User: The target is a GNAT family acetyltransferase from Ligilactobacillus salivarius.

Target sequence: MKEVEDLIIRKLSSNDLNDFREIITQKEVARMAGFAPVSSFASFYLSQMLQNGAWGLVVNKKVVGVICIYDLPVKNSNKKTGEIGFILNQNYWYRGYMSKAIREICSHVKEDYSQIKAITLVDNIASKKVLERNDFYFSETIMDNDEEKNIFLRNL

Starting minibinder sequence: ESRVEKVRRLIEEVKSARGLPEVAEVLEKIFLIILNSLDDPNFKMKVEIKASEDDKNADVKIEVKAGGLRTRYRIKVKDGKAELVSETTTPLN

Here is the predicted structure of the unmutated complex.
């Protein structure tokens, strides 16, 4: 039985590069997140995460996951629509870490967003389950770059 | 050496890289510049990458904004070999 009690959520930093590289070079993680699983690209991908205010999921002093919420264009509103992206080190899957982290992040940002969108490959069952546990609902399936993707939504 | 000069030097290194290991090493150095410059108001760098799953093919677009100028580089990696396809500098205004 494993608890998620040792999970710390903090701002990601450039010092997290080695842990981040480990995550994005896992081929299944990279495929589902749309990254090339290329070690030399890790600093570029990390810079994108940092520019978007990414949170790191920390377990035993190791960054094992990342959550970002990207602002989507919304006119005339003091609340925004966001798109959430998340990745987790494959060795830490199925332990409740991401579900707990998304719950905490959504609570933290609820005054900033009226809706959060998530887009996943249709075969990404793990992410679907995490999203559904966090009150996201299926909206539609789209075709994007010859890949089928599911859109999930959560109203905050 | 300024960040702009370092990017230019590394782009020259890409042009002479022989094979995928050298290409990957130089690209990583270029990408470290963006990571280490996030708090610099006078140097902005943007990168777009499309890459194959086997990492032997990639299309890398780099945009540098510094000193009132915008410089755009396009690097294509094909079968592990890199080529600078274009370099364009324009004023920001």
């Amino acid at each position: 039985m494993k608890e998620v009690e040792d999970l710390i959520i903090r701002k990601l930093s450039s010092n997290d590069l080695n842990d981040f590289r480990e995550i994005i070079t896992q081929k299944e993680v990279a495929r589902m997140a749309g990254f090339a699983p290329v070690s030399s690209f890790a600093s570029f991908y990390l810079s994108q995460m940092l520019q978007n205010g990414a949170w790191g999921l920390v377990v035993n002093k190791k960054v094992v996951g990342v959550i970002c919420i990207y602002d989507l264009p919304v006119k005339n509103s003091n609340k925004k629509t966001g798109e959430i992206g998340f990745i987790l080190n494959q060795n830490y899957w199925y332990r409740g870490y991401m579900s707990k982290a998304i719950r905490e992040i959504c609570s933290h940002v609820k005054e900033d967003y009226s809706q959060i969108k998530a887009i996943t490959l249709v075969d990404n069952i793990a992410s679907k389950k995490v999203l559904e546990r966090n009150d996201f609902y299926f909206s539609e399936t789209i075709m994007d770059n010859d890949e089928e993707k599911n859109i999930f939504l959560r109203n905050l | 050496e300024s960040r702009v000069e370092k990017v230019r030097r590394l782009i020259e290194e890409v042009k002479s890289a022989r094979g995928l290991p050298e290409v990957a090493e130089v690209l990583e150095k270029i990408f470290l510049i963006i990571l280490n410059s996030l708090d610099d108001p006078n140097f902005k760098m943007k990168v777009e990458i499309k890459a194959s799953e086997d990492d032997k093919n990639a299309d890398v677009k780099i945009e540098v904004k510094a000193g009132g100028l915008r410089t755009r580089y396009r690097i294509k990696v094909k079968d592990g070999k890199a080529e600078l396809v274009s370099e364009t500098t324009t004023p920001l205004n």

Model: Every structure and binding verdict here comes from a predicted interface, not from a measurement.

User: What does p.Asp55Ala do in a loop of the binder?

Model: It is predicted to improve binding, so this variant becomes the working design. Both aspartate and alanine rest against target Val38, while elsewhere binder Leu32 loses its contact with target Ser43. A small nonpolar side chain probably suits the valine better than a carboxylate, which prefers to stay in water.

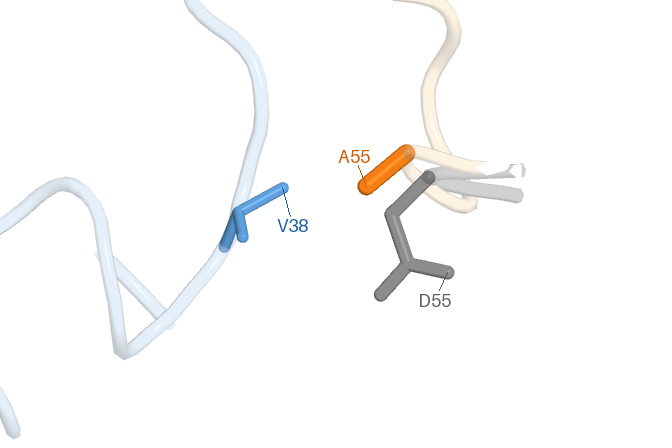
The p.Asp55Ala replacement is shown beside target Val38, with the old side chain gray, the new one orange and the target residue blue. In every panel, a dashed line is a polar contact in that particular model; the text counts only contacts that most of the models share.

User: How about p.Leu35Pro, in the binder's second helix?

Model: This variant underperforms the working design badly in silico. Leu35 nestles among target Ser14, Leu17, Ser43, Leu46 and Ser47, and with proline the binder cannot be placed reliably. Proline lacks leucine's reach and tends to break helices, and either could contribute. Leucine stays.

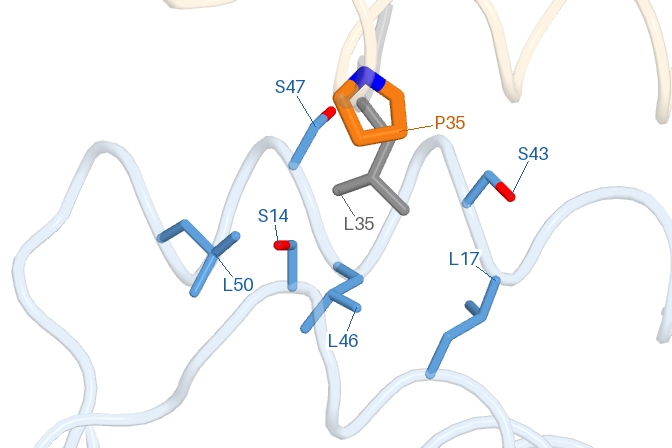
The p.Leu35Pro variant is laid onto the earlier design's pose, with target Ser14, Leu17, Ser43, Leu46, Ser47 and Leu50.

User: What comes of p.Ile49Leu, on the binder's first strand?

Model: The replacement is computed to be favorable and joins the working design. Either isomer lies against target Phe41 and Phe44, but binder Ala55 now also reaches Phe41. Moving the side chain's branch away from the backbone may let the binder settle more comfortably around these rings.

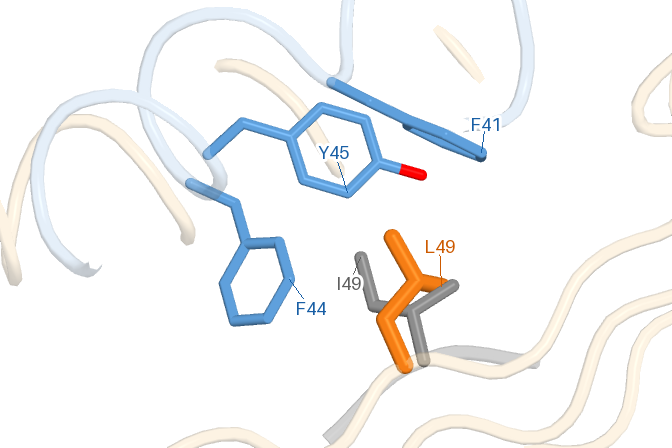
The p.Ile49Leu replacement appears with target Phe41, Phe44 and Tyr45.

User: And p.Glu28Gln, in the second helix?

Model: It is predicted to impair binding severely and is not kept. Binder Glu28 forms a salt bridge with target Arg21 and leans on target Ser40. Glutamine keeps the serine contact but loses the bridge. Since the two side chains are nearly the same size, the missing negative charge is the likely cause.

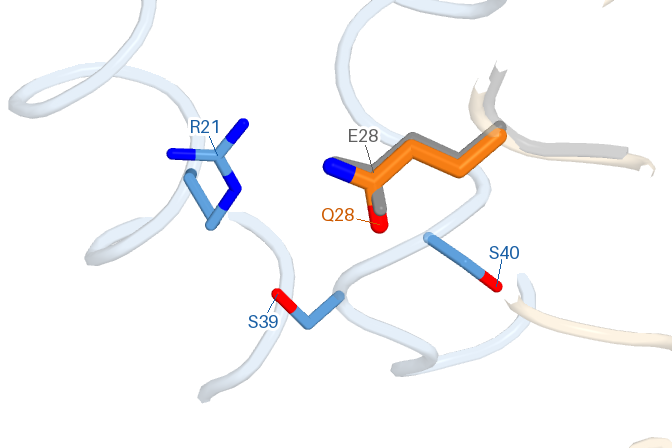
Target Arg21, Ser39 and Ser40 are drawn around p.Glu28Gln.

User: How does the loop replacement p.Glu53Val compare?

Model: It is about level with the working design in silico, so Glu53 remains. Both side chains touch target Pro37, which suggests that this contact needs some carbon surface but does not depend on charge.

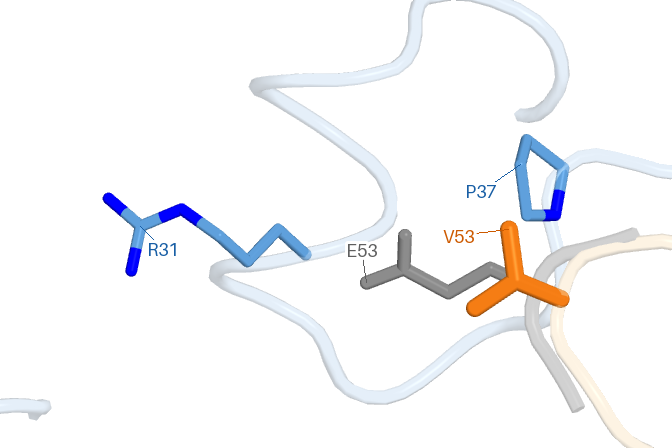
The p.Glu53Val replacement is shown with target Arg31 and Pro37.

User: What happens with p.Phe31Asp, in the binder's second helix?

Model: That is computed to be highly unfavorable, and Phe31 is retained. Its ring clusters with target Phe41 and Phe44, whereas the aspartate variant has no dependable bound arrangement. Putting a short, charged side chain there probably removes aromatic packing and leaves a carboxylate facing a greasy surface.

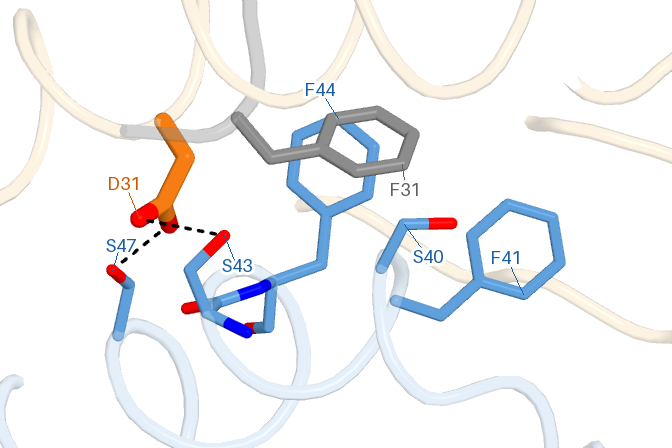
A close-up of p.Phe31Asp includes target Ser40, Phe41, Ser43, Phe44 and Ser47.

User: Back on the first strand, what about p.Leu49Met?

Model: Predicted binding is essentially unchanged, and the working design keeps Leu49. Methionine meets target Phe41 and Phe44 just as leucine does. Neither branches next to the backbone as the original isoleucine does, which may be why both suit this spot.

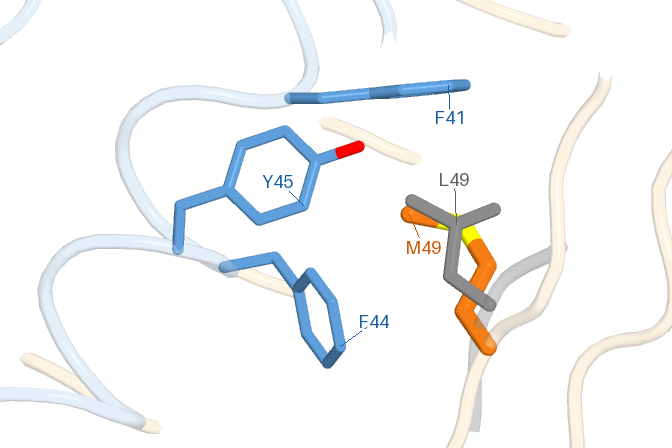
The p.Leu49Met replacement is drawn with target Phe41, Phe44 and Tyr45.

User: What is the outcome for p.Glu28Met?

Model: In silico it underperforms by a wide margin, so glutamate stays. The modelled placement becomes too uncertain to say what methionine touches. It cannot reproduce the salt bridge to target Arg21, and together with the glutamine variant this points to a need for negative charge at binder position 28.

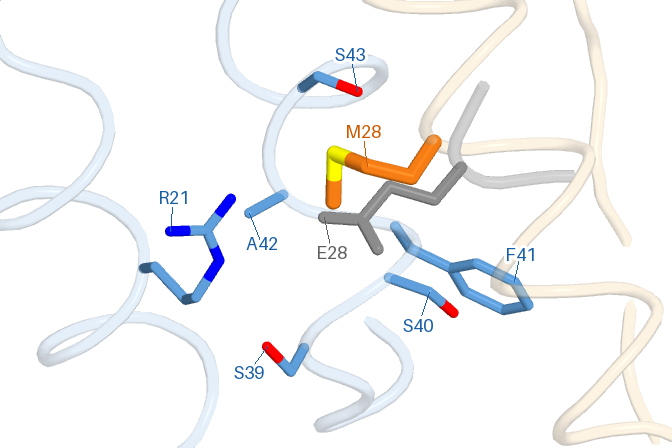
The p.Glu28Met variant is overlaid on the earlier design's pose, with target Arg21, Ser39, Ser40, Phe41, Ala42 and Ser43.

User: How does p.Ala24Leu fare, in the same helix?

Model: It outperforms the working design in silico and is carried forward with Ala55 and Leu49. Alanine only grazes target Ser40. Leucine reaches target Val38 and Phe41, and a backbone hydrogen bond to Ser40 appears. The longer side chain seems to cover nonpolar surface that alanine leaves open.

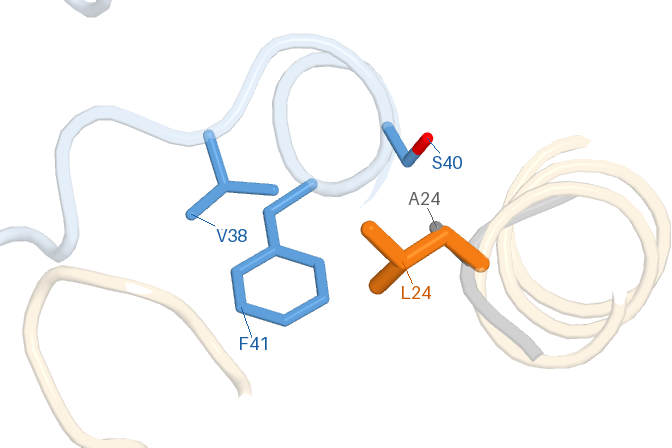
Target Val38, Ser40 and Phe41 are shown with p.Ala24Leu.

User: What does p.Phe31His do?

Model: It is predicted to impair binding sharply and is set aside. Where phenylalanine engages target Phe41 and Phe44, histidine yields no trustworthy model of the complex. Histidine is aromatic but smaller and more polar, so this result and the aspartate one suggest that the site needs hydrophobic bulk.

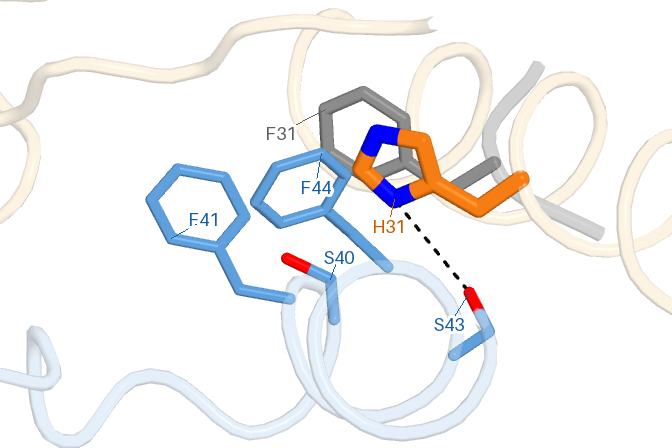
The p.Phe31His replacement appears with target Ser40, Phe41, Ser43 and Phe44.

User: And p.Leu35Val?

Model: Valine is computed to be strongly unfavorable, leaving the working design as it is. Leucine's fit against target Leu17, Leu46 and the nearby serines gives way to an unresolved binding mode. Although hydrophobic, valine is shorter and less suited to a helix, so it may fail to fill the same space.

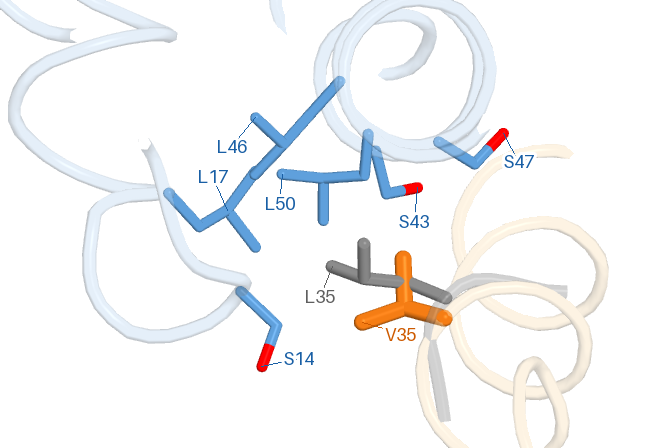
The p.Leu35Val variant is placed on the earlier design's pose, with target Ser14, Leu17, Ser43, Leu46, Ser47 and Leu50.

User: What about p.Ser52Val, in a binder loop?

Model: The computed effect is neutral, and Ser52 stays. Serine and valine each merely brush target Ala36, so the added nonpolar surface probably has little to work against.

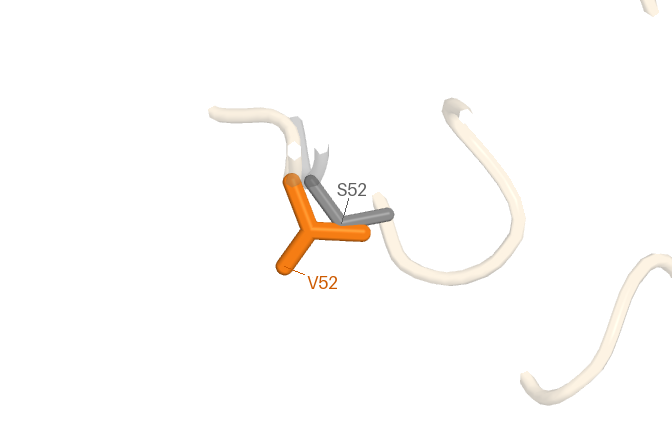
The p.Ser52Val replacement is shown with no target residue close enough to be drawn.

User: How does p.Ala51Ile turn out, on the first strand?

Model: This variant underperforms in silico, so alanine is kept. Isoleucine still contacts target Phe41, but binder Glu53 loses target Pro37, and binder Ala55 loses target Val38 and Phe41. The extra bulk appears to prop the neighboring loop away from the target.

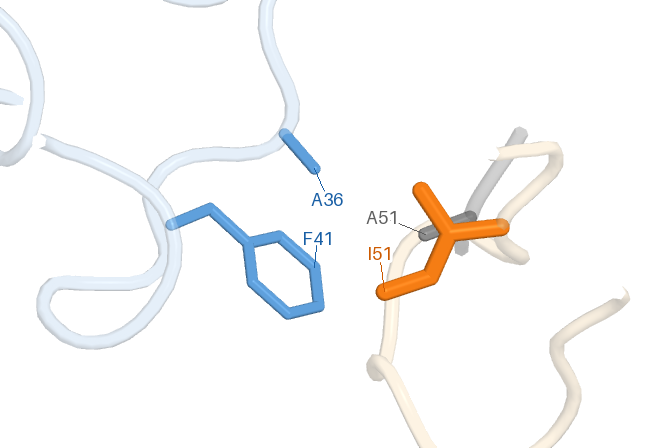
A close-up of p.Ala51Ile includes target Ala36 and Phe41.

User: What is predicted for p.Leu35Glu?

Model: Glutamate is predicted to impair binding greatly and is not adopted. No convincing bound position emerges, plausibly because a charge now faces target Leu17 and Leu46 where leucine offers a nonpolar surface. With the proline and valine results, this suggests that both the shape and the hydrophobicity of binder Leu35 matter.

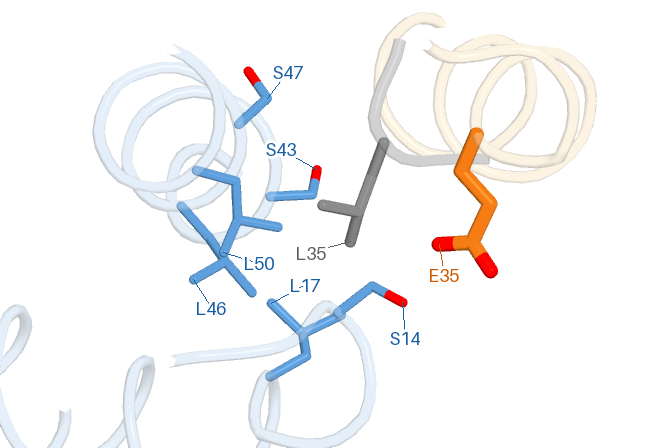
The p.Leu35Glu variant is superimposed on the earlier design's pose, with target Ser14, Leu17, Ser43, Leu46, Ser47 and Leu50.

User: What follows from p.Leu27Phe, in the second helix?

Model: The variant and the working design perform about equally in silico, and Leu27 remains. Leucine only skims target Phe41, and phenylalanine does no more. The position may be too peripheral for a ring to join the aromatic cluster.

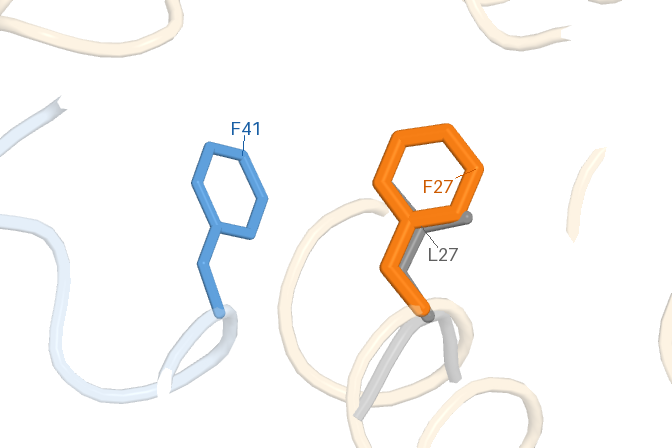
The p.Leu27Phe replacement is drawn beside target Phe41.

User: And p.Leu24Ile?

Model: It is computed to be unfavorable, so Leu24 stays. Isoleucine makes only glancing contact with target Val38 and Ser40, giving up leucine's packing against target Phe41 and the backbone hydrogen bond. Binder Glu28 gains a hydrogen bond to Ser40, but binder Ala55 loses Val38. Branching close to the backbone probably keeps isoleucine from reaching as leucine does.

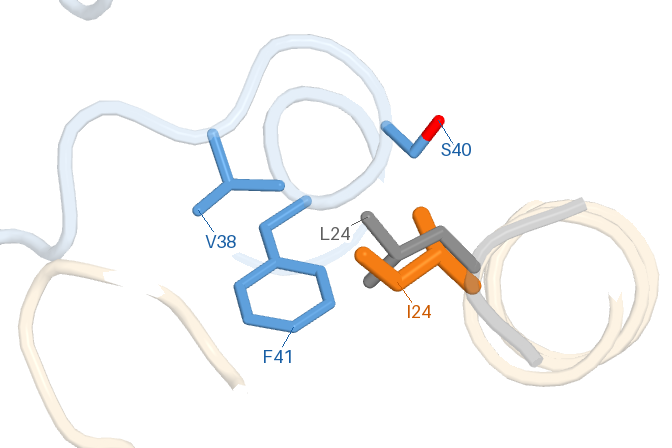
Target Val38, Ser40 and Phe41 are drawn with p.Leu24Ile.

User: Which design ranks best overall?

Model: It is the one combining p.Ala24Leu, p.Ile49Leu and p.Asp55Ala. It far outperforms the starting design in silico, and its interface is predicted with confidence.

Final sequence: ESRVEKVRRLIEEVKSARGLPEVLEVLEKIFLIILNSLDDPNFKMKVELKASEDAKNADVKIEVKAGGLRTRYRIKVKDGKAELVSETTTPLN

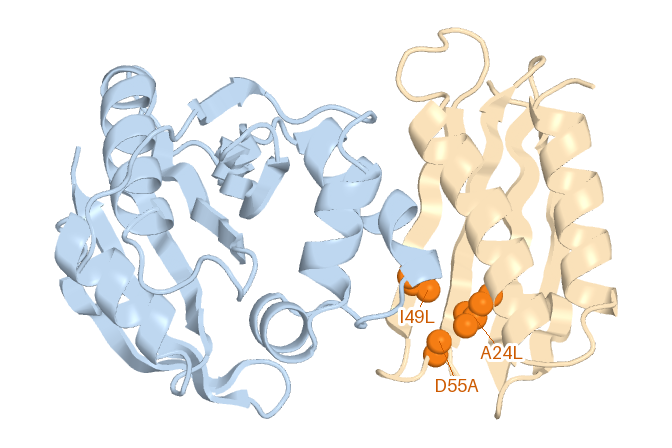
The whole final complex shows the target in pale blue and the binder in pale orange, with side chains that differ from the start as orange spheres.

User: What does this target want from a binder?

Model: The predictions favor nonpolar cover for target Val38, Phe41 and Phe44. Binder Phe31 supplies a large hydrophobic ring, supported by Val47 and by leucine or methionine at position 49. Leucine is preferred at binder position 24, and alanine at 51 and 55. Binder position 35 calls for leucine against target Leu17 and Leu46, and position 28 for a negative charge opposite target Arg21. Binder Leu32, Ile34 and Leu38 extend the interface along the target helix, though no variant tests them.

The predictions argue against neutralizing binder Glu28, putting a polar residue at 31, or placing proline, valine or glutamate at 35. They also disfavor isoleucine relative to leucine at 24 and 49, its bulk at 51, and aspartate at 55. The hydrophobic replacements at binder positions 27, 52 and 53 leave predicted binding about where it is.